Mutating a minibinder against a putative thioesterase

The target is a putative thioesterase superfamily protein from Bacillota.

Target sequence: MSKVILSEVMMPSQTNPSGNVHGGELMKMMDSTAYAAARKYAKTNVVTARVDELEFHTPIMIGDLVTCTAEVIYVGHSSIEVAVNVEVEALDLGSSTPVHALSAYFTMVALDRNGRPRPVPPLKLETEEAKAAFEEGRKRHEMYHERKKMKQNKQ

Starting binder sequence: EEEEEFVQDFEKDGVKMRITQRIKRKGDNIISYKMYIELDFSPDFDPDNYRKIFEELIDEFFN

Predicted starting complex, target first:
Amino acid sequence: MSKVILSEVMMPSQTNPSGNVHGGELMKMMDSTAYAAARKYAKTNVVTARVDELEFHTPIMIGDLVTCTAEVIYVGHSSIEVAVNVEVEALDLGSSTPVHALSAYFTMVALDRNGRPRPVPPLKLETEEAKAAFEEGRKRHEMYHERKKMKQNKQ
Amino acid sequence: EEEEEFVQDFEKDGVKMRITQRIKRKGDNIISYKMYIELDFSPDFDPDNYRKIFEELIDEFFN
Repeated sequence: MSKVILSEVMMPSQTNPSGNVHGGELMKMMDSTAYAAARKYAKTNVVTARVDELEFHTPIMIGDLVTCTAEVIYVGHSSIEVAVNVEVEALDLGSSTPVHALSAYFTMVALDRNGRPRPVPPLKLETEEAKAAFEEGRKRHEMYHERKKMKQNKQ
Repeated sequence: EEEEEFVQDFEKDGVKMRITQRIKRKGDNIISYKMYIELDFSPDFDPDNYRKIFEELIDEFFN
């Protein structure tokens, strides 16, 4: 249910002189979209705790239509994992089709009014695809906590 | 294949950001590029400023 889509045509102010869109602009767009999805789901303030597996596939140019789609795919106790996918479409005449440009997983943490983590509602898993995505998110969550525990146990 | 990892740390107004880049090469060609971002917040950070500070730290990395 918590899915947000943001589309924008890339302007010259968002690009370098060669016409490529700055990565920072894309990161800001992805974070905004993830924030909106997580905020809508949790009905409380959220912050980004980490971004996993950000991959850049296709350059984005001035005048391209960039569409950022954010969907909640996994929830823990107070954490919300949002899958963010960015597609780019050159607005040429003819048979232009969107191309995958970037993807990442944003882990957001829901906060109460005192800035402390608070519980989020359980995610309803109504399709096999949703169940599979949830399981993959659970694995990412567990791998992160394993690494964090190993760092805390160093002597 | 060769794999390299670069870690950079940034901090502003109670927010710490660690950016990790993992680059895998085959000869002169990059065959895999992945980025990971971790954020840690001080006890006194103001959550209402999170988005502004996130954007400022991202700008610092890309500029």

All structures here are computed, and each mutation's effect is inferred from a prediction of the interface rather than measured.

What happens when binder glutamate 55, a helix residue resting against target Lys28, is mutated to arginine? Predicted binding stays about the same, and the parent sequence is kept. Arg55 still lies against Lys28 and adds a hydrogen bond to target Ser32, which may offset bringing like charges together.

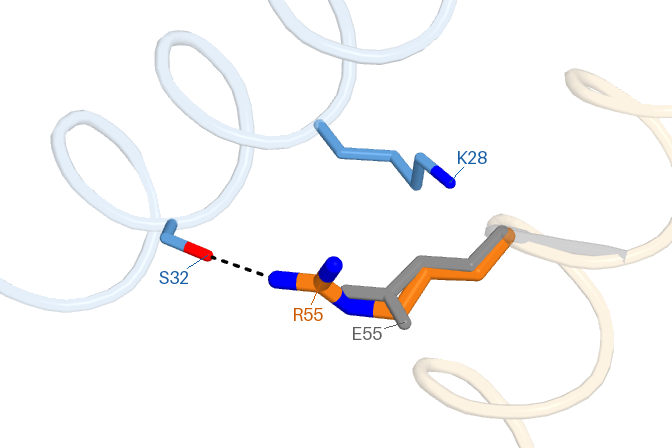
Glutamate 55 to arginine near target Lys28 and Ser32, with the old side chain gray, the new one orange and target residues blue. Dashes in these pictures mark polar contacts in a single prediction; the text follows the consensus of the predictions, so the two can differ.

Farther along the binder helix, Phe62 covers target Gly23, Gly24 and Met27. What does phenylalanine 62 to histidine do? It is predicted to weaken binding and is dropped. His62 makes no lasting contact. Glycines leave a helix surface exposed, and a greasy ring probably covers it better than a smaller, polar one.

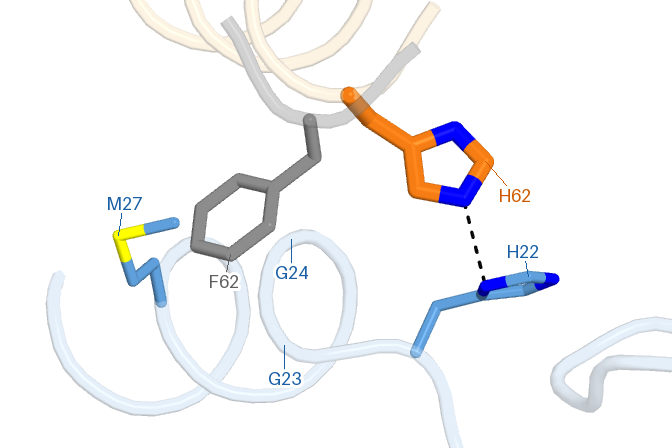
Phenylalanine 62 to histidine, with target His22, Gly23, Gly24 and Met27.

Met35, in the binder's third strand, pairs its backbone with target Leu54 and leans on Leu54 and Phe56. How does methionine 35 to phenylalanine fare? This mutation is expected to hurt and is discarded. Phe35 retains those contacts and adds a backbone hydrogen bond to target Glu53, but binder Lys34 loses its salt bridge to target Glu55. The rigid ring may shift the paired strands.

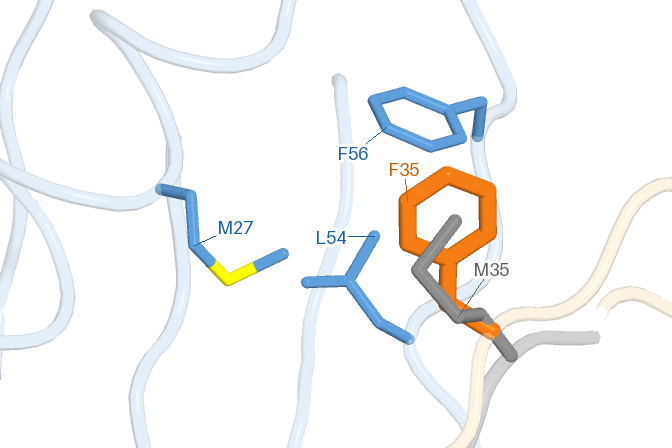
Methionine 35 to phenylalanine, with target Met27, Leu54 and Phe56.

What follows from arginine 51 to glutamine, given that this binder helix residue forms a salt bridge with target Asp31, hydrogen-bonds to Ser32 and lies against Ser32 and Tyr35? Little change in binding is predicted, so the parent sequence stands. Gln51 keeps only the Ser32 hydrogen bond, suggesting that the salt bridge contributes little overall.

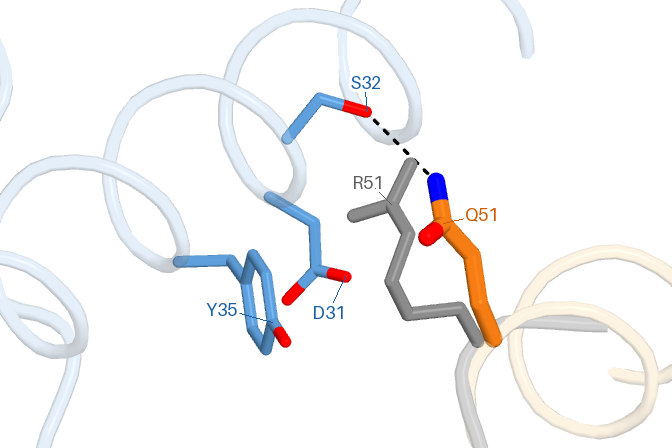
Arginine 51 to glutamine, with target Asp31, Ser32 and Tyr35.

In the binder helix, Phe54 sits against target Asp31, and Phe62 against Gly23, Gly24 and Met27. What is the effect of phenylalanine 54 to tyrosine together with phenylalanine 62 to leucine? The pair is predicted to diminish binding sharply and is rejected. The binder can no longer be placed reliably, so there are no contacts to explain the loss. Either mutation could be responsible, though the histidine mutant already suggests that position 62 is sensitive.

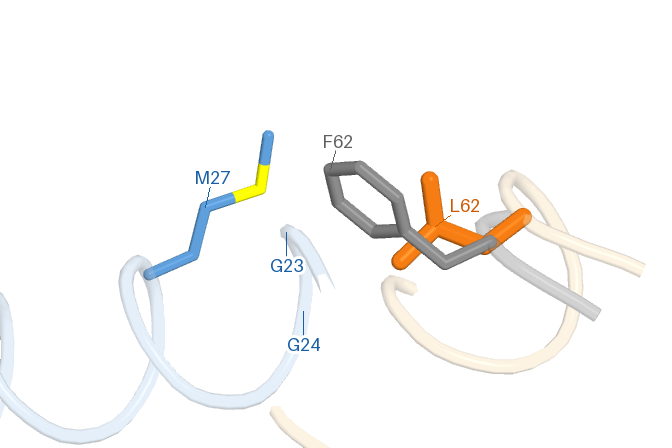
Phenylalanine 62 to leucine, with target Gly23, Gly24 and Met27.

Binder Asp48, early in the helix, only grazes target Asn45, while Arg51 engages target Asp31, Ser32 and Tyr35. What if aspartate 48 to leucine accompanies arginine 51 to glutamine? The mutant is expected neither to help nor to hurt, and is set aside. Gln51 again hydrogen-bonds to Ser32, and Leu48 finds no stable partner, probably because it lies at the rim of the interface.

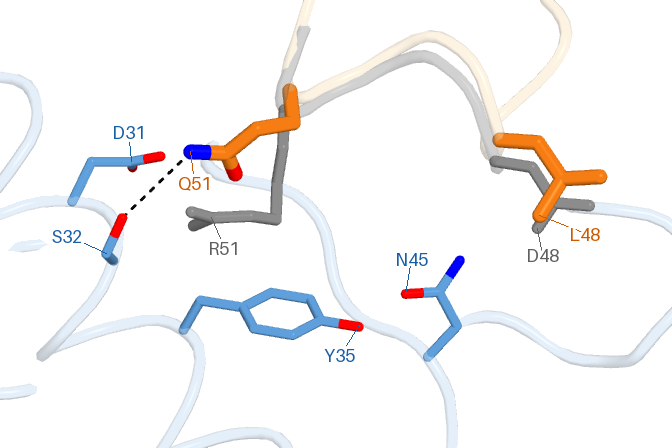
Arginine 51 to glutamine and aspartate 48 to leucine, with target Asp31, Ser32, Tyr35 and Asn45.

How does the binder respond to glutamate 55 to serine plus isoleucine 58 to phenylalanine, where the old helix residues touch target Lys28 and Gly24, respectively? Predicted binding weakens, and neither mutation is kept. Ser55 hydrogen-bonds to Lys28, while Phe58 meets target Met27 instead of Gly24. The ring may be too bulky between the helices, but its effect cannot be separated from the serine's.

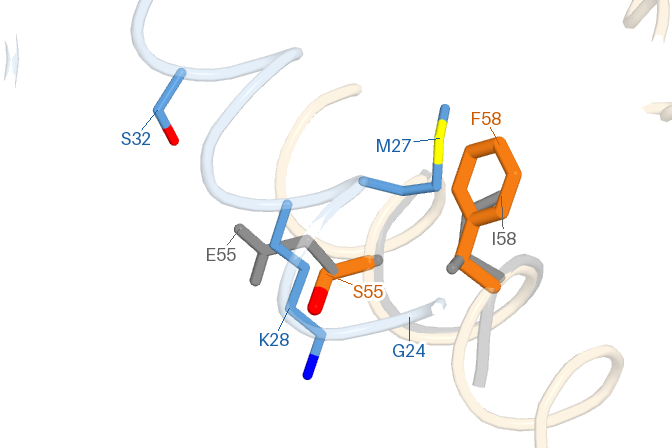
Isoleucine 58 to phenylalanine and glutamate 55 to serine, with target Gly24, Met27, Lys28 and Ser32.

What about arginine 51 to histidine, at the binder position that contacts target Asp31, Ser32 and Tyr35? Binding is predicted to hold level, and arginine stays. His51 retains only the packing against Tyr35. Since glutamine and histidine preserve different contacts with similar results, no single interaction here seems essential.

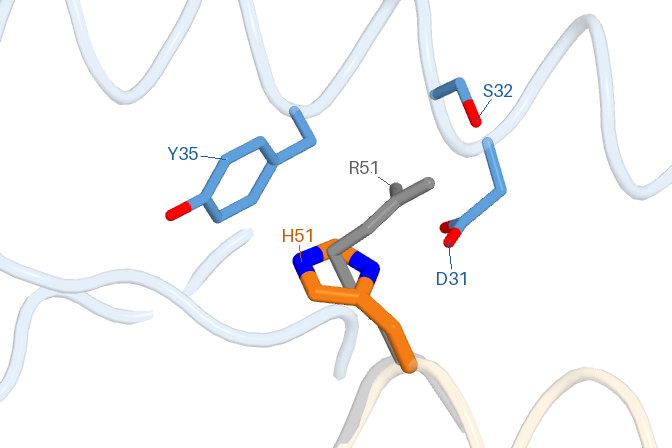
Arginine 51 to histidine, with target Asp31, Ser32 and Tyr35.

Binder Asp48 brushes target Asn45, and binder Phe54 rests on target Asp31. What comes of aspartate 48 to isoleucine with phenylalanine 54 to leucine? The prediction scarcely moves, leaving the parent sequence in place. Ile48 has no persistent contact, and Leu54 only skims target Asp31 and Thr48. A ring at position 54 therefore appears dispensable, at least in this pairing.

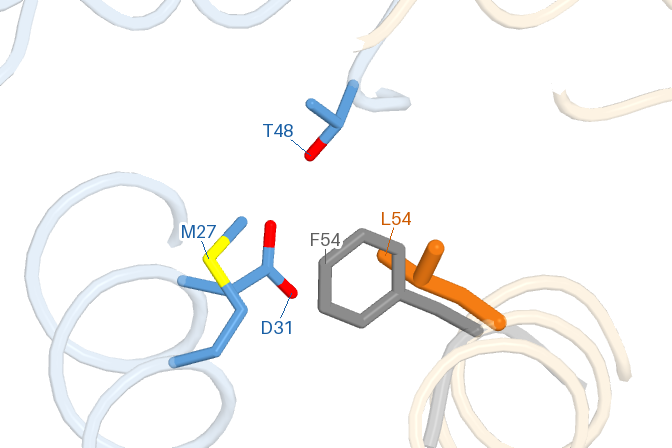
Phenylalanine 54 to leucine, with target Met27, Asp31 and Thr48.

Ile37, in the binder's third strand, packs against target Val51 and pairs backbones with it. What results from isoleucine 37 to tyrosine, combined with aspartate 48 to leucine beside target Asn45? This mutant is expected to hurt binding and is abandoned. Tyr37 keeps Val51 and reaches target Met27 and Leu54, but binder Tyr50 loses its hydrogen bond to the target Thr48 backbone. Leu48, still just grazing Asn45, was tolerated earlier, so crowding by the new ring is the likelier cause.

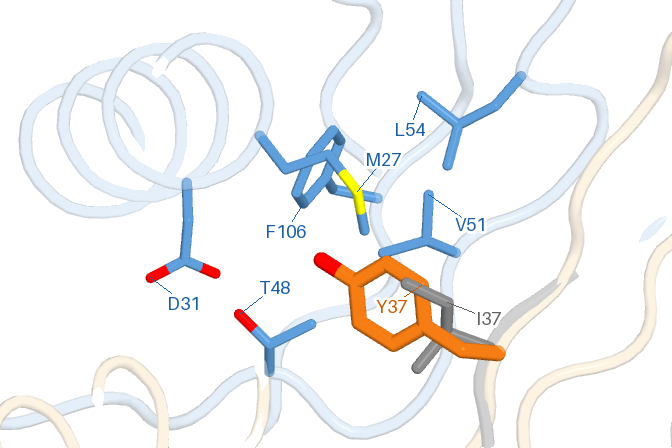
Isoleucine 37 to tyrosine, with target Met27, Asp31, Thr48, Val51, Leu54 and Phe106.

Binder Met35 contacts target Leu54 and Phe56, whereas the terminal Asn63 has no regular partner. What do methionine 35 to isoleucine and asparagine 63 to glutamine do together? They are predicted to boost binding, and this mutant becomes the parent sequence. Ile35 keeps the backbone bond and packing with Leu54, binder Phe62 now reaches target Phe56, and Gln63 lightly touches target His22. Isoleucine suits a strand and may leave room for Phe62, although neither mutation is tested alone.

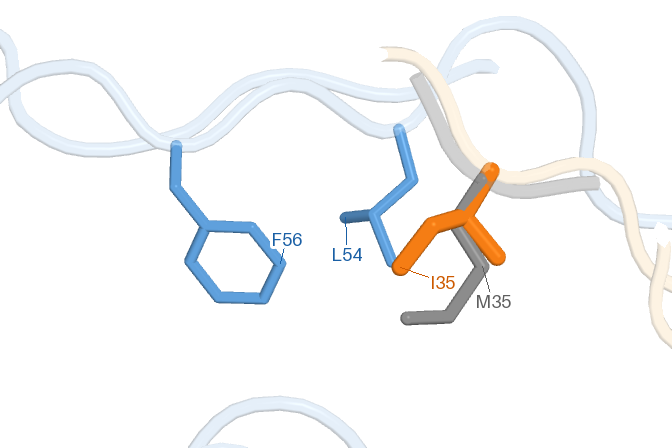
Methionine 35 to isoleucine, with target Leu54 and Phe56.

Tyr50 in the binder helix hydrogen-bonds to target Asp31 and Thr48 and packs against Val47 and Thr48. How does tyrosine 50 to methionine turn out? It is predicted to strengthen binding and is carried forward. Met50 packs on Val47 without those hydrogen bonds, and binder Phe54 gains contact with Thr48. A flexible, nonpolar side chain may let the helix settle more comfortably while avoiding the cost of burying a hydroxyl.

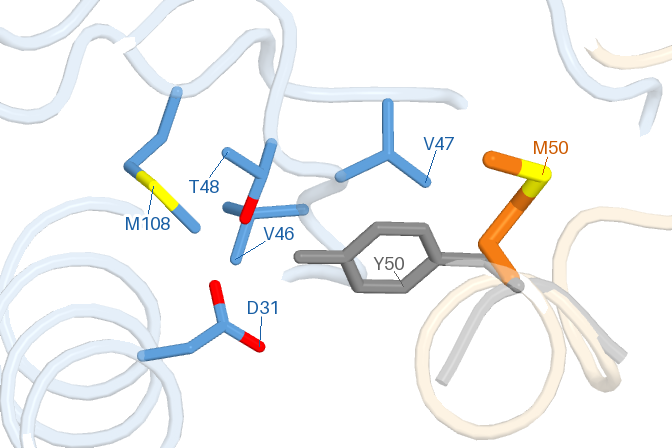
Tyrosine 50 to methionine, with target Asp31, Val46, Val47, Thr48 and Met108.

What happens with isoleucine 35 to valine and aspartate 59 to tryptophan, when binder Ile35 pairs with target Leu54 and binder Asp59 forms a helix-to-helix salt bridge with target Lys28? No clear change in binding is predicted, and neither is adopted. Val35 preserves the Leu54 contacts, while Trp59 trades the salt bridge for packing on target His22, Gly24 and Glu25. Gains and losses may cancel.

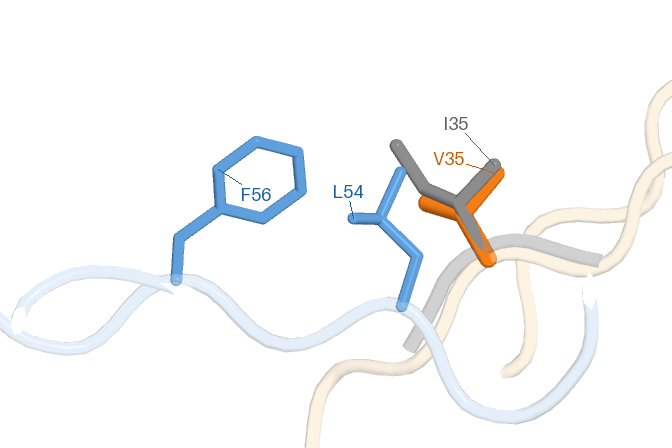
Isoleucine 35 to valine, with target Leu54 and Phe56.

Glu2, in the binder's first strand, has no lasting target contact, and binder Glu55 leans on target Lys28. What is the result of glutamate 2 to lysine with glutamate 55 to methionine? Expected binding is much as before, so the parent sequence remains. Lys2 likewise stays unengaged. Met55 touches target Lys28 and Asp31, charged neighbors that probably offer a nonpolar side chain little reward.

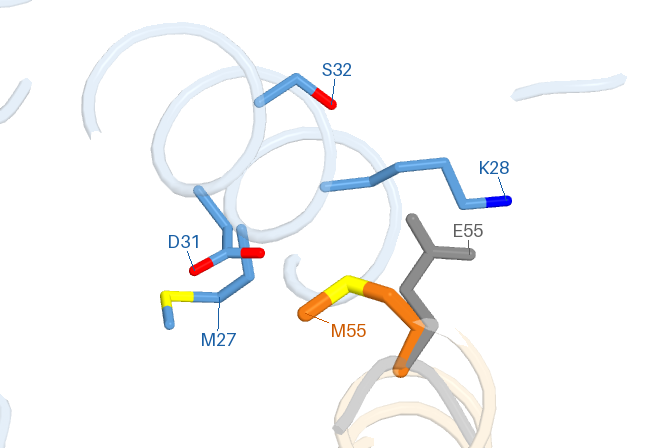
Glutamate 55 to methionine from the double mutant, with target Met27, Lys28, Asp31 and Ser32.

What does glutamate 55 to methionine do alone, at that same binder position against target Lys28? It too leaves predicted binding about where it was and is not retained. Met55 again lies along target Lys28 and Asp31. The matching results suggest that Lys2 was hiding neither a gain nor a loss.

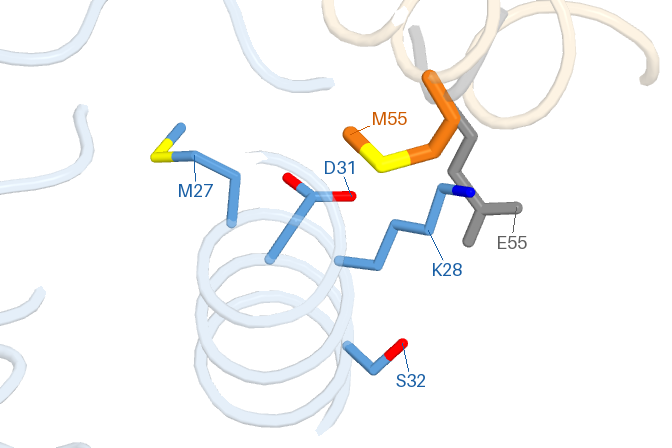
Glutamate 55 to methionine alone, with target Met27, Lys28, Asp31 and Ser32.

Binder Glu3, in the first strand, makes no steady contact, while binder Asp59 pairs with target Lys28. How do glutamate 3 to histidine and aspartate 59 to phenylalanine fare? The combination is expected to help, and both join the parent sequence. Phe59 covers target His22, Gly24 and Glu25, and binder Glu55 takes over the salt bridge to Lys28. His3 stays unengaged, making Phe59 the more plausible contributor. That remains an inference, since tryptophan, paired with Val35, covered the same patch without a gain.

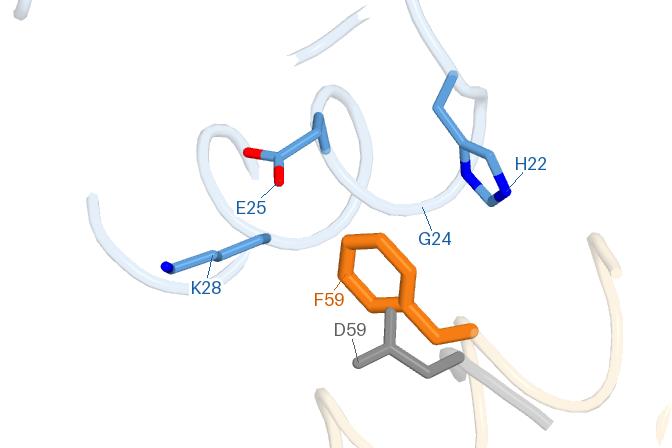
Aspartate 59 to phenylalanine, with target His22, Gly24, Glu25 and Lys28.

Asp40, in the binder's third strand, forms a salt bridge with target Lys148, and binder Phe59 lies over target His22, Gly24 and Glu25. What follows from aspartate 40 to asparagine plus phenylalanine 59 to tyrosine? Predicted binding is essentially unchanged, and the parent sequence is kept. Asn40 loses the salt bridge, while Tyr59 maintains the packing and hydrogen-bonds to Glu25. These effects may be small or may offset each other.

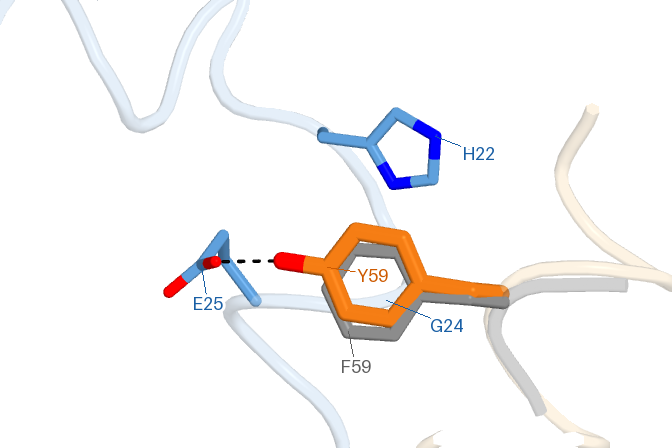
Phenylalanine 59 to tyrosine, with target His22, Gly24 and Glu25.

In the same binder strand, Ser32 has no consistent partner and Glu38 lies against target Tyr144. What about serine 32 to glutamate with glutamate 38 to aspartate? They are predicted to make little difference and are left out. Glu32 makes no steady contact, and the shorter Asp38 exchanges Tyr144 for a salt bridge with target Arg147, apparently an even trade.

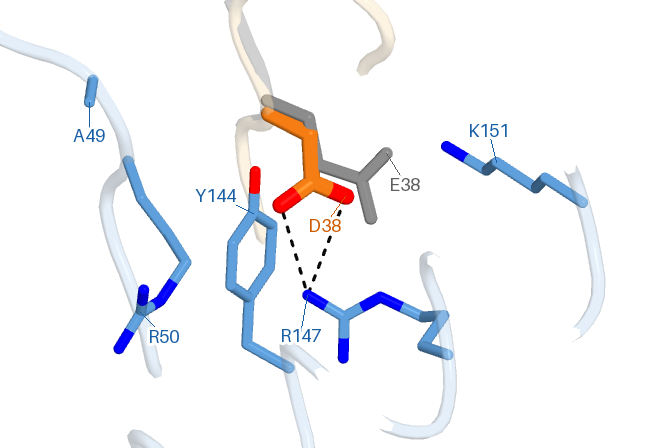
Glutamate 38 to aspartate, with target Ala49, Arg50, Tyr144, Arg147 and Lys151.

Binder Ile37 pairs with target Val51, and binder Pro47, near the start of the helix, touches target Leu111. What do isoleucine 37 to phenylalanine and proline 47 to tyrosine bring? They are predicted to diminish binding and are discarded. Phe37 adds target Met27 and Leu54, and Tyr47 adds target Val47 and Gly115, but binder Leu39 loses its packing on target Thr48. As with tyrosine, a ring at 37 may crowd the interface, though removing the proline could also matter.

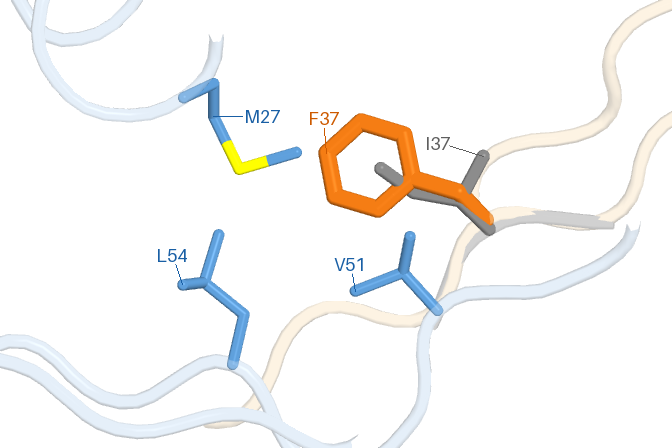
Isoleucine 37 to phenylalanine, with target Met27, Val51 and Leu54.

The best design carries His3, Ile35, Met50, Phe59 and Gln63. Its interface is confidently modelled, and it is predicted to bind far better than the starting binder.

Final binder sequence: EEHEEFVQDFEKDGVKMRITQRIKRKGDNIISYKIYIELDFSPDFDPDNMRKIFEELIFEFFQ

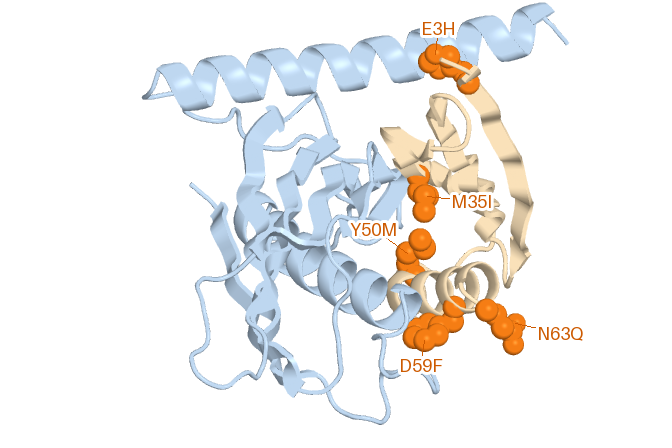
The final complex, with the target pale blue, the binder pale orange and side chains that differ from the start as orange spheres.

The predictions favor a binder strand whose positions 35, 37 and 39 pair backbones with target Leu54, Val51 and Ala49. These carry aliphatic side chains, with isoleucine preferred to aromatic rings at 35 and 37. On the binder helix, they favor methionine over tyrosine at 50 against target Val47 and Thr48, and nonpolar residues at 54 and 58 near target Met27. Phenylalanine suits position 62 over target Gly23, Gly24 and Met27, and phenylalanine or tyrosine suits 59 over target His22, Gly24 and Glu25.

Binder positions 48, 51 and 55 appear tolerant, and individual salt bridges seem replaceable. The predictions argue against histidine at 62 and, less certainly because they were tested in pairs, against leucine at 62, tyrosine at 54 and phenylalanine at 58. Overall, they favor nonpolar side chains that fit the available space over larger ones that merely touch more of the target.